# Mutating a minibinder against a Microbacteriaceae TIR domain-containing protein

Target, a TIR domain-containing protein from Microbacteriaceae: MTKHIFLSFVEEDLALVRLFRGQAKNKKSALEFDDYSVKEPYNSTNATYIRSQISAKIRAASVTIVLIGDDTHKSEWVEWEIAKSVELGNKVIGVRLKAGVITPAALTNVRARVIGWDIDAIVLAIG

Starting minibinder: DSDIYAAMDQLLDALEENPDGTDPRIFEIAKRVFLALLASESASDEQRDRLYEALQELIEAIRNQ

This is the structural model for those sequences.
């Protein structure tokens, strides 16, 4: 079964995020799931417009995965995306991209599961 | 360091542009290589050169599968 996923992450982690997305979409992997979240460059600094576009992507998804690197816990955008995901009824989980990362408080506050970067475990968690 | 990031981008492009899919072990190796290259710990120039060569080998492996 294919899940509609929104990925929340910080730009500092983009290389690892791209690798994660490639792994998740790989036809030779045991499971596949869709990724509807794309943080694209916008030709606008209008935060309201950007938020409306992100909200639409979250609304189209059923699960939000927060990819946690070294700087993720500091991001007000990730915090906002978690809050919006809960408001819109998505299941929310965290995935640690590397050892030793700090879990964003917003994930702890909503009691989201936080797991390691293991595609089989992630598929079970999104469920 | 810009050469390393260019090689990482090339690998990511190859993974994204492979419609038949990629051996899952390549993703596991790529993950280890990316994490080692992105670590803030000082690595010797020789260690970084070896990791750069690993990126090139992974790119070739994807293109030849």
């Amino acid at each position: 079964m294919t899940k509609h996923i929104f990925l929340s992450f910080v730009e500092e982690d983009l290389a690892l995020v791209r690798l994660f997305r490639g792994q998740a979409k790989n036809k030779k992997s045991a499971l596949e799931f869709d990724d509807y979240s794309v943080k694209e460059p916008y030709n606008s600094t209008n935060a309201t417009y950007i938020r409306s576009q992100i909200s639409a992507k979250i609304r189209a998804a059923s699960v939000t995965i927060v990819l946690i690197g070294d700087d993720t816990h500091k991001s007000e955008w990730v915090e906002w995306e978690i809050a919006k995901s809960v408001e819109l009824g998505n299941k929310v989980i965290g995935v640690r991209l590397k050892a030793g990362v700090i879990t964003p408080a917003a994930l702890t506050n909503v009691r989201a599961r936080v797991i390691g970067w293991d595609i089989d475990a992630i598929v079970l968690a999104i469920g | 360091d810009s050469d390393i990031y260019a090689a990482m981008d090339q690998l990511l492009d190859a993974l994204e542009e492979n419609p038949d899919g990629t051996d899952p072990r390549i993703f596991e190796i790529a993950k280890r290589v990316f994490l080692a290259l992105l670590a803030s710990e000082s690595a010797s120039d020789e260690q970084r050169d070896r990791l750069y060569e690993a990126l090139q080998e992974l790119i070739e492996a994807i293109r030849n599968q």

Every complex described here was modelled, and every binding outcome is a prediction rather than a measurement.

## P19A, T22I and L35I

The binder's loop residues Pro19 and Thr22 made backbone hydrogen bonds to target Lys27 and Asn26, respectively, while its Leu35, in helix 2, rested against target Leu16. Together, these changes were predicted to strengthen binding, and the mutant became the incumbent.

Ala19 met target Lys25 and formed a backbone hydrogen bond to Asn26. Ile22 and Ile35 kept their predecessors' partners, though binder Phe27 lost target Leu19. Removing proline may have let the loop settle better, but no change was tested alone.

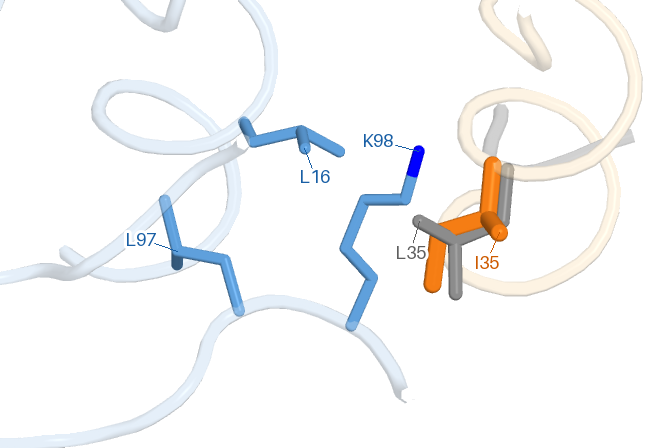
L35I with target Leu16, Leu97 and Lys98; in close-ups the old side chain is gray, the new one orange and the target's residues blue. In every panel, a dashed line is a polar contact in that particular model; the discussion ignores those that don't recur across predictions.

## L12F, F27H and E28Q

Leu12, in the binder's helix 1, lay against target Ala15, Arg18 and Leu19. In helix 2, Phe27 covered target Gly22, Gln23 and Asn26, and Glu28 hydrogen-bonded to that Gln23. Predicted affinity fell sharply, and the incumbent stayed.

The mutant could not be placed reliably on the target. Extra bulk at position 12 or a more polar ring at 27 may have spoiled the fit.

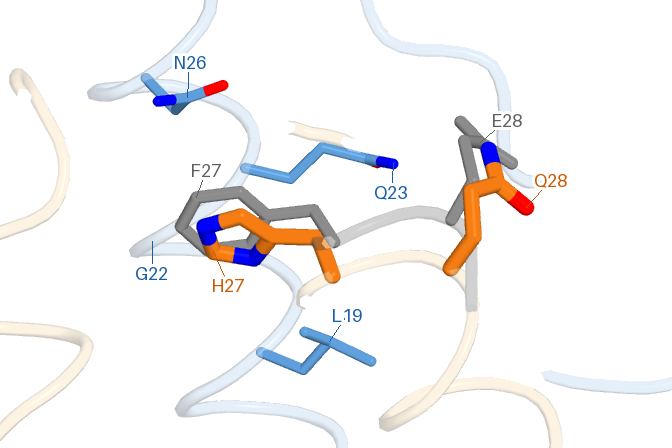
F27H and E28Q with target Leu19, Gly22, Gln23 and Asn26.

## L15M, F27M and F34M

Binder Leu15 grazed target Leu19, Phe27 covered target Gly22, Gln23 and Asn26, and Phe34, in helix 2, met target Ala15 and Leu19. Introducing the methionines was computed to be highly unfavorable, so they were dropped.

Met15 engaged target Leu19, but Met27 lost target Gly22 and Met34 lost target Ala15. Binder Glu28 and Ala30 also lost their contacts. Flexible chains probably covered these small target residues less well than flat rings.

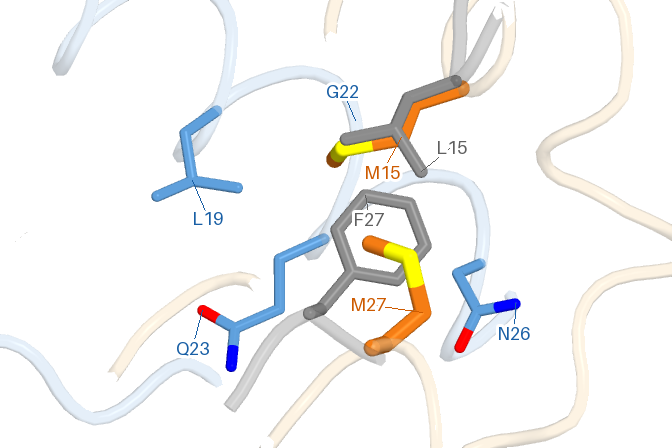
F27M and L15M with target Leu19, Gly22, Gln23 and Asn26.

## L12A and D13E

Binder Leu12 sat against target Ala15, Arg18 and Leu19, and neighboring Asp13 formed a salt bridge with that arginine. The pair was predicted to weaken binding and was discarded.

Ala12 fell short of target Leu19, Glu13 only brushed target Arg18, and binder Asp9 lost its bridge to the arginine. A new bridge from binder Glu16 to target Arg21 apparently did not compensate. Keeping a charge need not preserve a salt bridge.

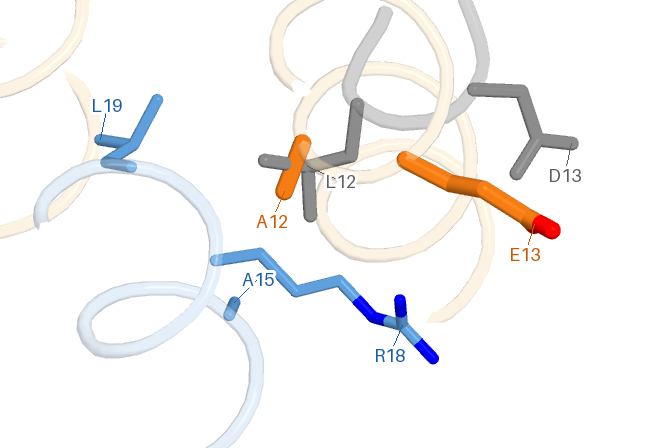
L12A and D13E with target Ala15, Arg18 and Leu19.

## D20Y, K31F and L38K

The binder's loop residue Asp20 skimmed target Lys25, Asn26 and Lys28. In helix 2, Lys31 lay along target Trp117 and hydrogen-bonded to its backbone, while Leu38 met target Leu16. These changes were predicted to impair binding severely and were not kept.

Tyr20 leaned on target Lys25 and Lys28, and Phe31 on target Leu16 and Trp117, but phenylalanine's side chain could not supply the hydrogen bond. Lys38 found no lasting partner, and binder Ala30 and Phe34 left target Leu19. Lost hydrophobic packing may have compounded the missing bond.

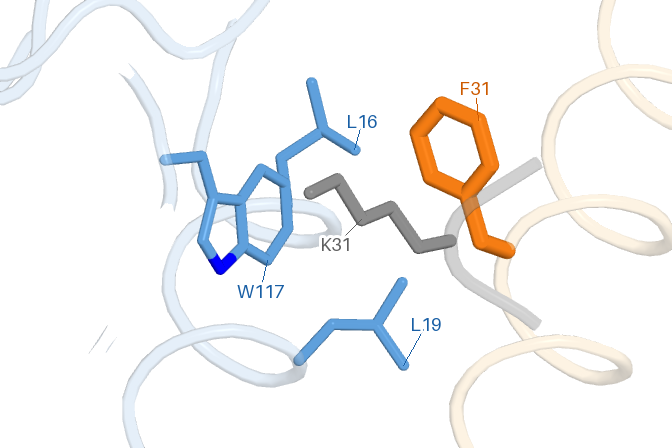
K31F with target Leu16, Leu19 and Trp117.

## D13R, P24Q and F34L

Binder Asp13 paired with target Arg18, Pro24 in helix 2 grazed target Asn26, and Phe34 met target Ala15 and Leu19. Predicted affinity fell, leaving the incumbent in place.

Gln24 hydrogen-bonded to target Gln23 and Asn26, Leu34 traded target Ala15 for Leu16, and binder Asp20 bridged to target Lys28. However, Arg13 replaced a salt bridge with a positive charge beside target Arg18, which plausibly outweighed the gains.

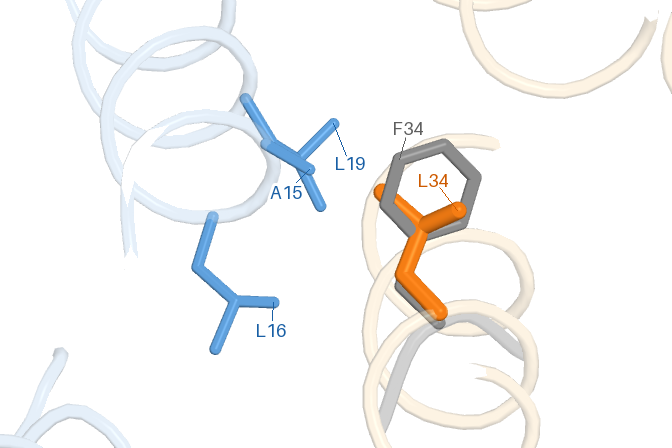
F34L with target Ala15, Leu16 and Leu19.

## D20E and A39Y

Binder Asp20 lightly touched target Lys25, Asn26 and Lys28, while Ala39, in helix 2, had no consistent partner. This mutant was computed to be favorable and became the incumbent.

Glu20 remained as peripheral as the aspartate. Tyr39 reached target Leu16, Asp70 and Lys98 and hydrogen-bonded to target Asp13. A ring tipped with a hydroxyl suits such a mixed hydrophobic and charged surface, making tyrosine the likelier contributor, although it was not tested separately.

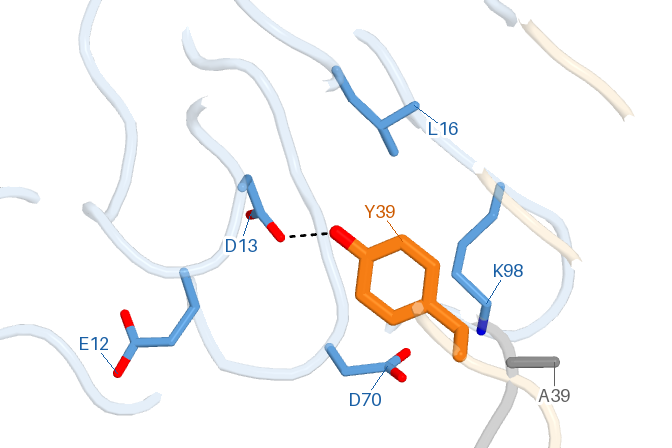
A39Y with target Glu12, Asp13, Leu16, Asp70 and Lys98.

## D13K and P24Q

Binder Asp13 bridged to target Arg18, and Pro24 brushed target Asn26. Replacing both was predicted to weaken binding, so the incumbent stood.

Gln24 again hydrogen-bonded to target Gln23 and Asn26, while Lys13 scarcely met target Arg18. Binder Lys31 lost its hydrogen bond and Phe34 lost target Leu19. Charge reversal was again a suspect, but both reversals came with P24Q, so their effects could not be separated.

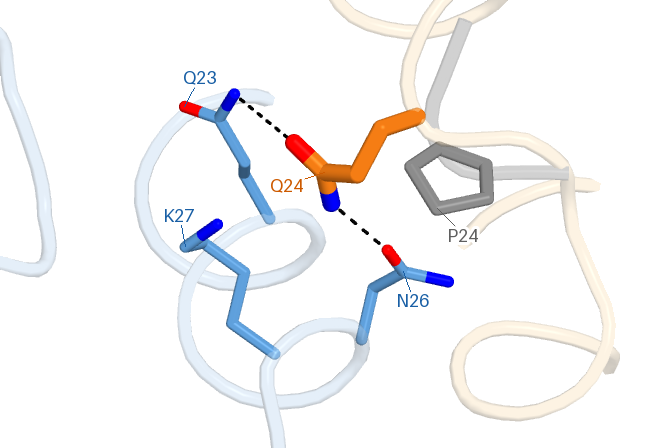
P24Q with target Gln23, Asn26 and Lys27.

## M8L, E16I and Y39F

In the binder's helix 1, Met8 grazed target Ala15 and Glu16 bridged to target Arg18. Tyr39 hydrogen-bonded to target Asp13 and met target Leu16, Asp70 and Lys98. Predicted affinity dropped steeply, and the mutant was set aside.

Leu8 made no lasting contact, and Ile16 touched target Arg18 without pairing with its charge. Phe39 kept target Leu16 and Lys98 but lost both aspartates. Removing the carboxylate, the hydroxyl or both probably caused the decline.

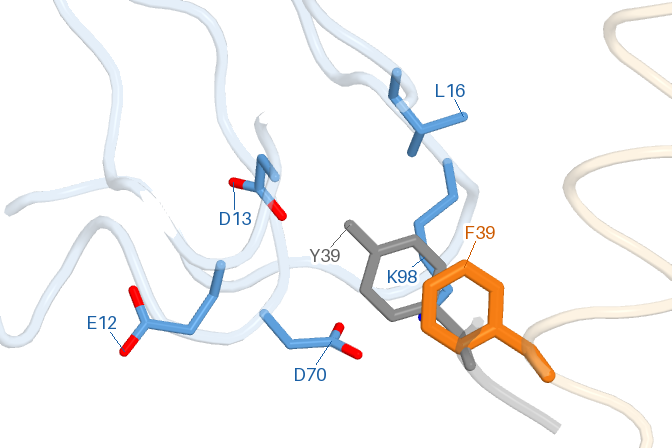
Y39F with target Glu12, Asp13, Leu16, Asp70 and Lys98.

## I29Q, K31R and A54G

Binder Lys31 lay against target Trp117 and bonded to its backbone. Ile29 in helix 2 and Ala54 in helix 3 had no stable target contacts. Predicted affinity was essentially unchanged, and the incumbent was retained.

Arg31 reproduced lysine's interactions, presumably because it too offers a long chain ending in hydrogen-bond donors. Gln29 and Gly54 stayed off the interface.

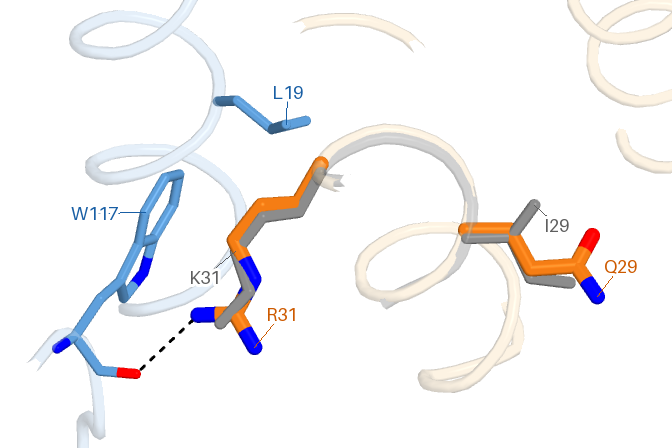
K31R and I29Q with target Leu19 and Trp117.

## K31R and A54G

This mutant again replaced binder Lys31, the partner of target Trp117, and the noncontacting Ala54, but left Ile29 alone. It was computed to be roughly neutral and was not adopted.

Arg31 again held target Trp117. Comparison with the previous mutant suggested that I29Q mattered little.

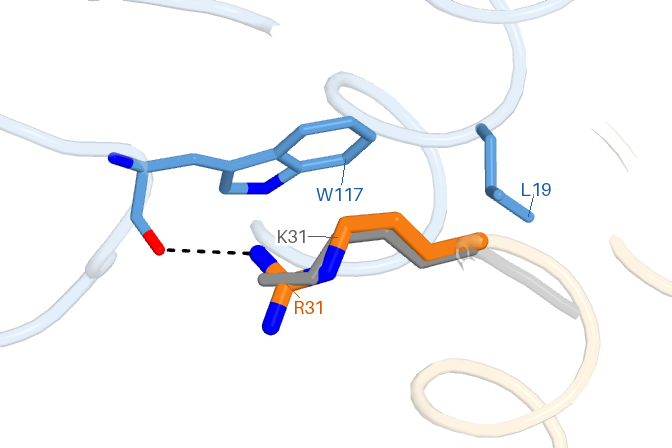
K31R with target Leu19 and Trp117.

## A19T, I22M and F27W

Binder Ala19 met target Gly22 and Lys25 and, like Ile22, made a backbone hydrogen bond to target Asn26. Binder Phe27 covered target Gly22, Gln23 and Asn26. The combination was predicted to impair binding and was discarded.

Both loop hydrogen bonds survived, Thr19 added packing against target Asn26, and Trp27 extended to target Leu19. The contacts did not explain the decline.

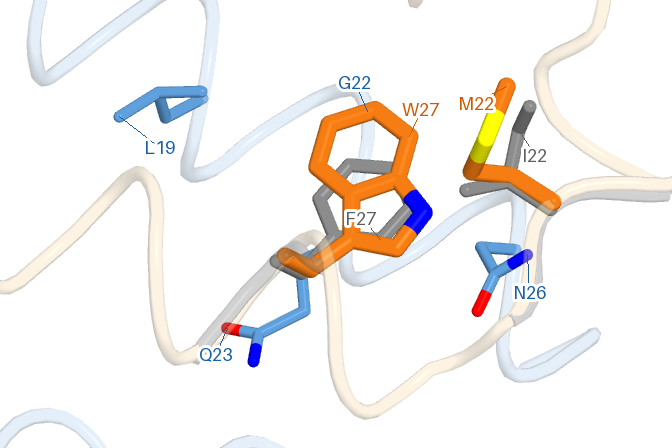
F27W and I22M with target Leu19, Gly22, Gln23 and Asn26.

## L12K, E16I and I22F

Binder Leu12 rested on target Ala15, Arg18 and Leu19, Glu16 paired with that arginine, and Ile22 made a backbone bond to target Asn26. These changes were computed to be strongly unfavorable, and the incumbent remained.

No dependable binding arrangement emerged. Putting lysine on a hydrophobic patch beside target Arg18, while removing an acid, may have disrupted both packing and charge pairing.

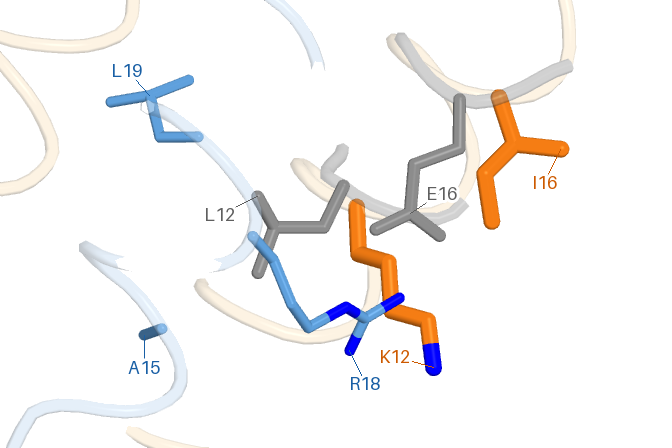
L12K and E16I with target Ala15, Arg18 and Leu19, the mutant overlaid on the incumbent's pose.

## D13E and L15K

Binder Asp13 bridged to target Arg18, while Leu15 just reached target Leu19. Predicted affinity fell drastically, so neither change was kept.

The mutant's position on the target was uncertain. Glutamate had missed the salt bridge before, and Lys15 may have been poorly tolerated near target Leu19 or disturbed the binder's own packing.

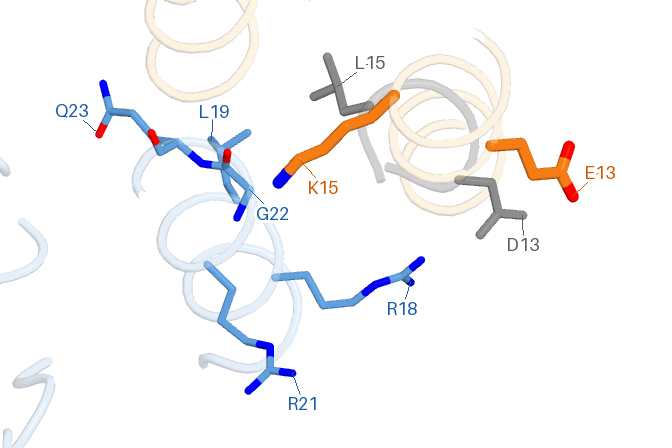
D13E and L15K with target Arg18, Leu19, Arg21, Gly22 and Gln23, the mutant overlaid on the incumbent's pose.

## E16I, K31E and F34Y

Binder Glu16 paired with target Arg18, Lys31 held target Trp117, and Phe34 covered target Ala15, Leu16 and Leu19. The mutant was predicted to weaken binding greatly and was dropped.

Ile16 could not form the salt bridge, and binder Asp9 lost its own. Glu31 left target Trp117 for Leu19 and Gln23, while Tyr34 only skimmed target Ala15 and Leu19. With so many anchors disturbed, no single cause stood out.

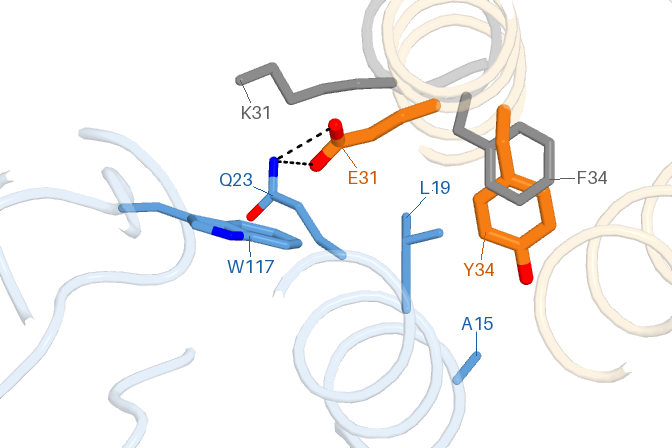
K31E and F34Y with target Ala15, Leu19, Gln23 and Trp117, the incumbent overlaid on the mutant's pose.

## F27M and Y39V

Binder Phe27 covered target Gly22, Gln23 and Asn26, while Tyr39 spanned target Asp13, Leu16, Asp70 and Lys98. Exchanging both rings was computed to be very unfavorable, and the incumbent stayed.

Modelling gave no trustworthy placement. Methionine lacks a flat face and valine lacks tyrosine's reach and hydroxyl, so helix 2 may have lost its grip toward both ends.

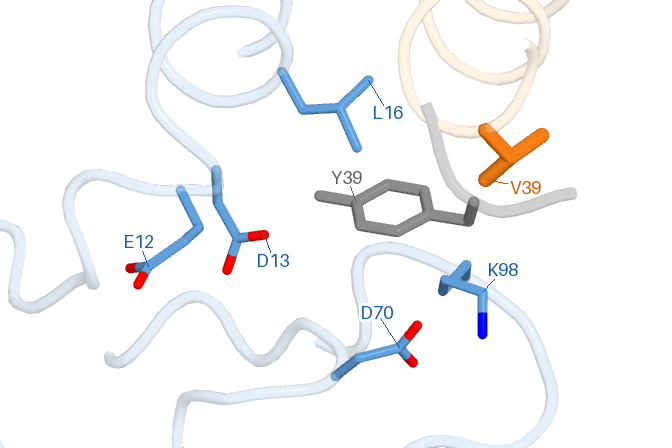
Y39V with target Glu12, Asp13, Leu16, Asp70 and Lys98, the mutant overlaid on the incumbent's pose.

## D9Q, F27W and F34M

Asp9, in the binder's helix 1, bridged to target Arg18. Binder Phe27 met target Gly22, Gln23 and Asn26, and Phe34 met target Ala15, Leu16 and Leu19. Predicted affinity declined, and the changes were discarded.

Gln9 offered target Arg18 only a neutral hydrogen bond, Met34 lost target Leu16, and binder Ala30 lost target Leu19. Trp27 again reached that Leu19, apparently without offsetting the losses.

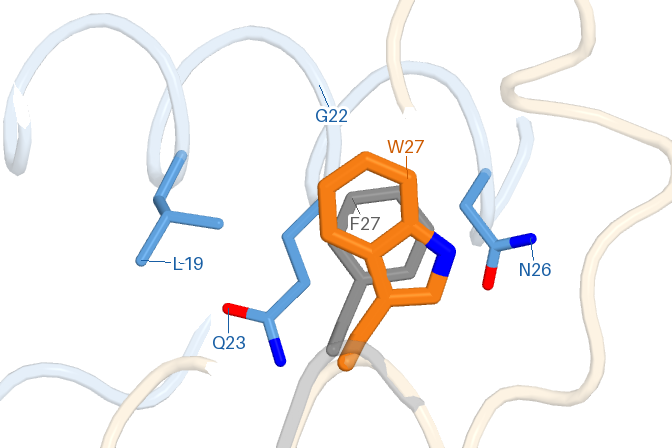
F27W with target Leu19, Gly22, Gln23 and Asn26.

## E16Y, F34Y and L38V

Binder Glu16 paired with target Arg18, Phe34 covered target Ala15, Leu16 and Leu19, and Leu38 brushed target Ala15 and Leu16. These changes were predicted to impair binding substantially and were not retained.

Tyr16 gave up the salt bridge for target Arg21, Gly22 and Lys25. Tyr34 lost target Leu19, Val38 had no lasting contact, and binder Lys31 lost its hydrogen bond. As with the earlier F34Y mutant, a hydroxyl may have suited this hydrophobic patch poorly.

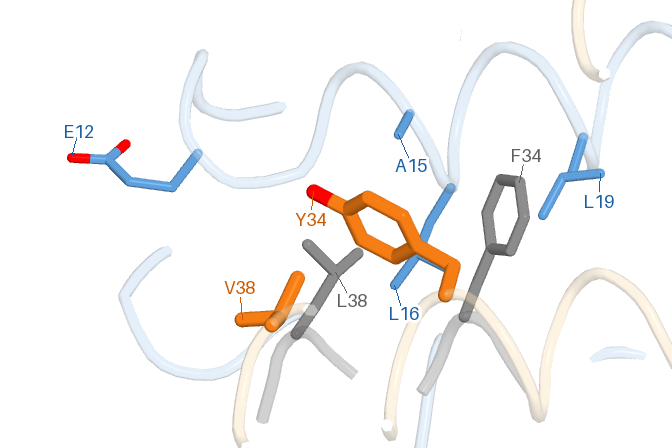
F34Y and L38V with target Glu12, Ala15, Leu16 and Leu19.

## What the predictions favor

The best design carried P19A, D20E, T22I, L35I and A39Y. It was predicted to bind far better than the starting design, with a confidently modelled interface.

Final sequence: DSDIYAAMDQLLDALEENAEGIDPRIFEIAKRVFIALLYSESASDEQRDRLYEALQELIEAIRNQ

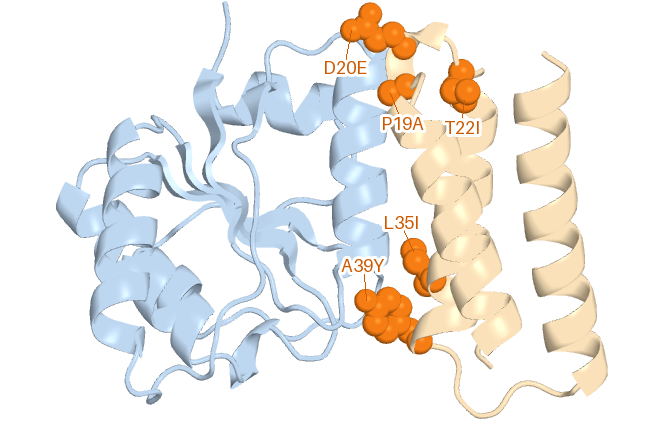
The final complex, with the target pale blue, the binder pale orange and side chains that differ from the start as orange spheres.

Because changes came in groups, preferences at individual positions remain inferences. The predictions favor surrounding target Arg18 with binder Asp9, Asp13 and Glu16, and covering the hydrophobic patch of target Ala15, Leu16 and Leu19 with binder Leu12, Ala30, Phe34 and Ile35. They also favor binder Phe27 over target Gly22 and Gln23, with binder Glu28 bonding to that glutamine, and a loop containing Ala19 and Ile22 that makes backbone bonds to target Asn26. Binder position 31 suits lysine or arginine for target Trp117, and position 39 suits a tyrosine reaching target Asp13, Leu16, Asp70 and Lys98.

The predictions disfavor removing, reversing or lengthening the acids around target Arg18, placing charges near the hydrophobic patch, and replacing the binder's Leu12 or its rings at 27, 34 and 39, even with similar side chains. New contacts that came at the expense of these anchors did not raise predicted affinity.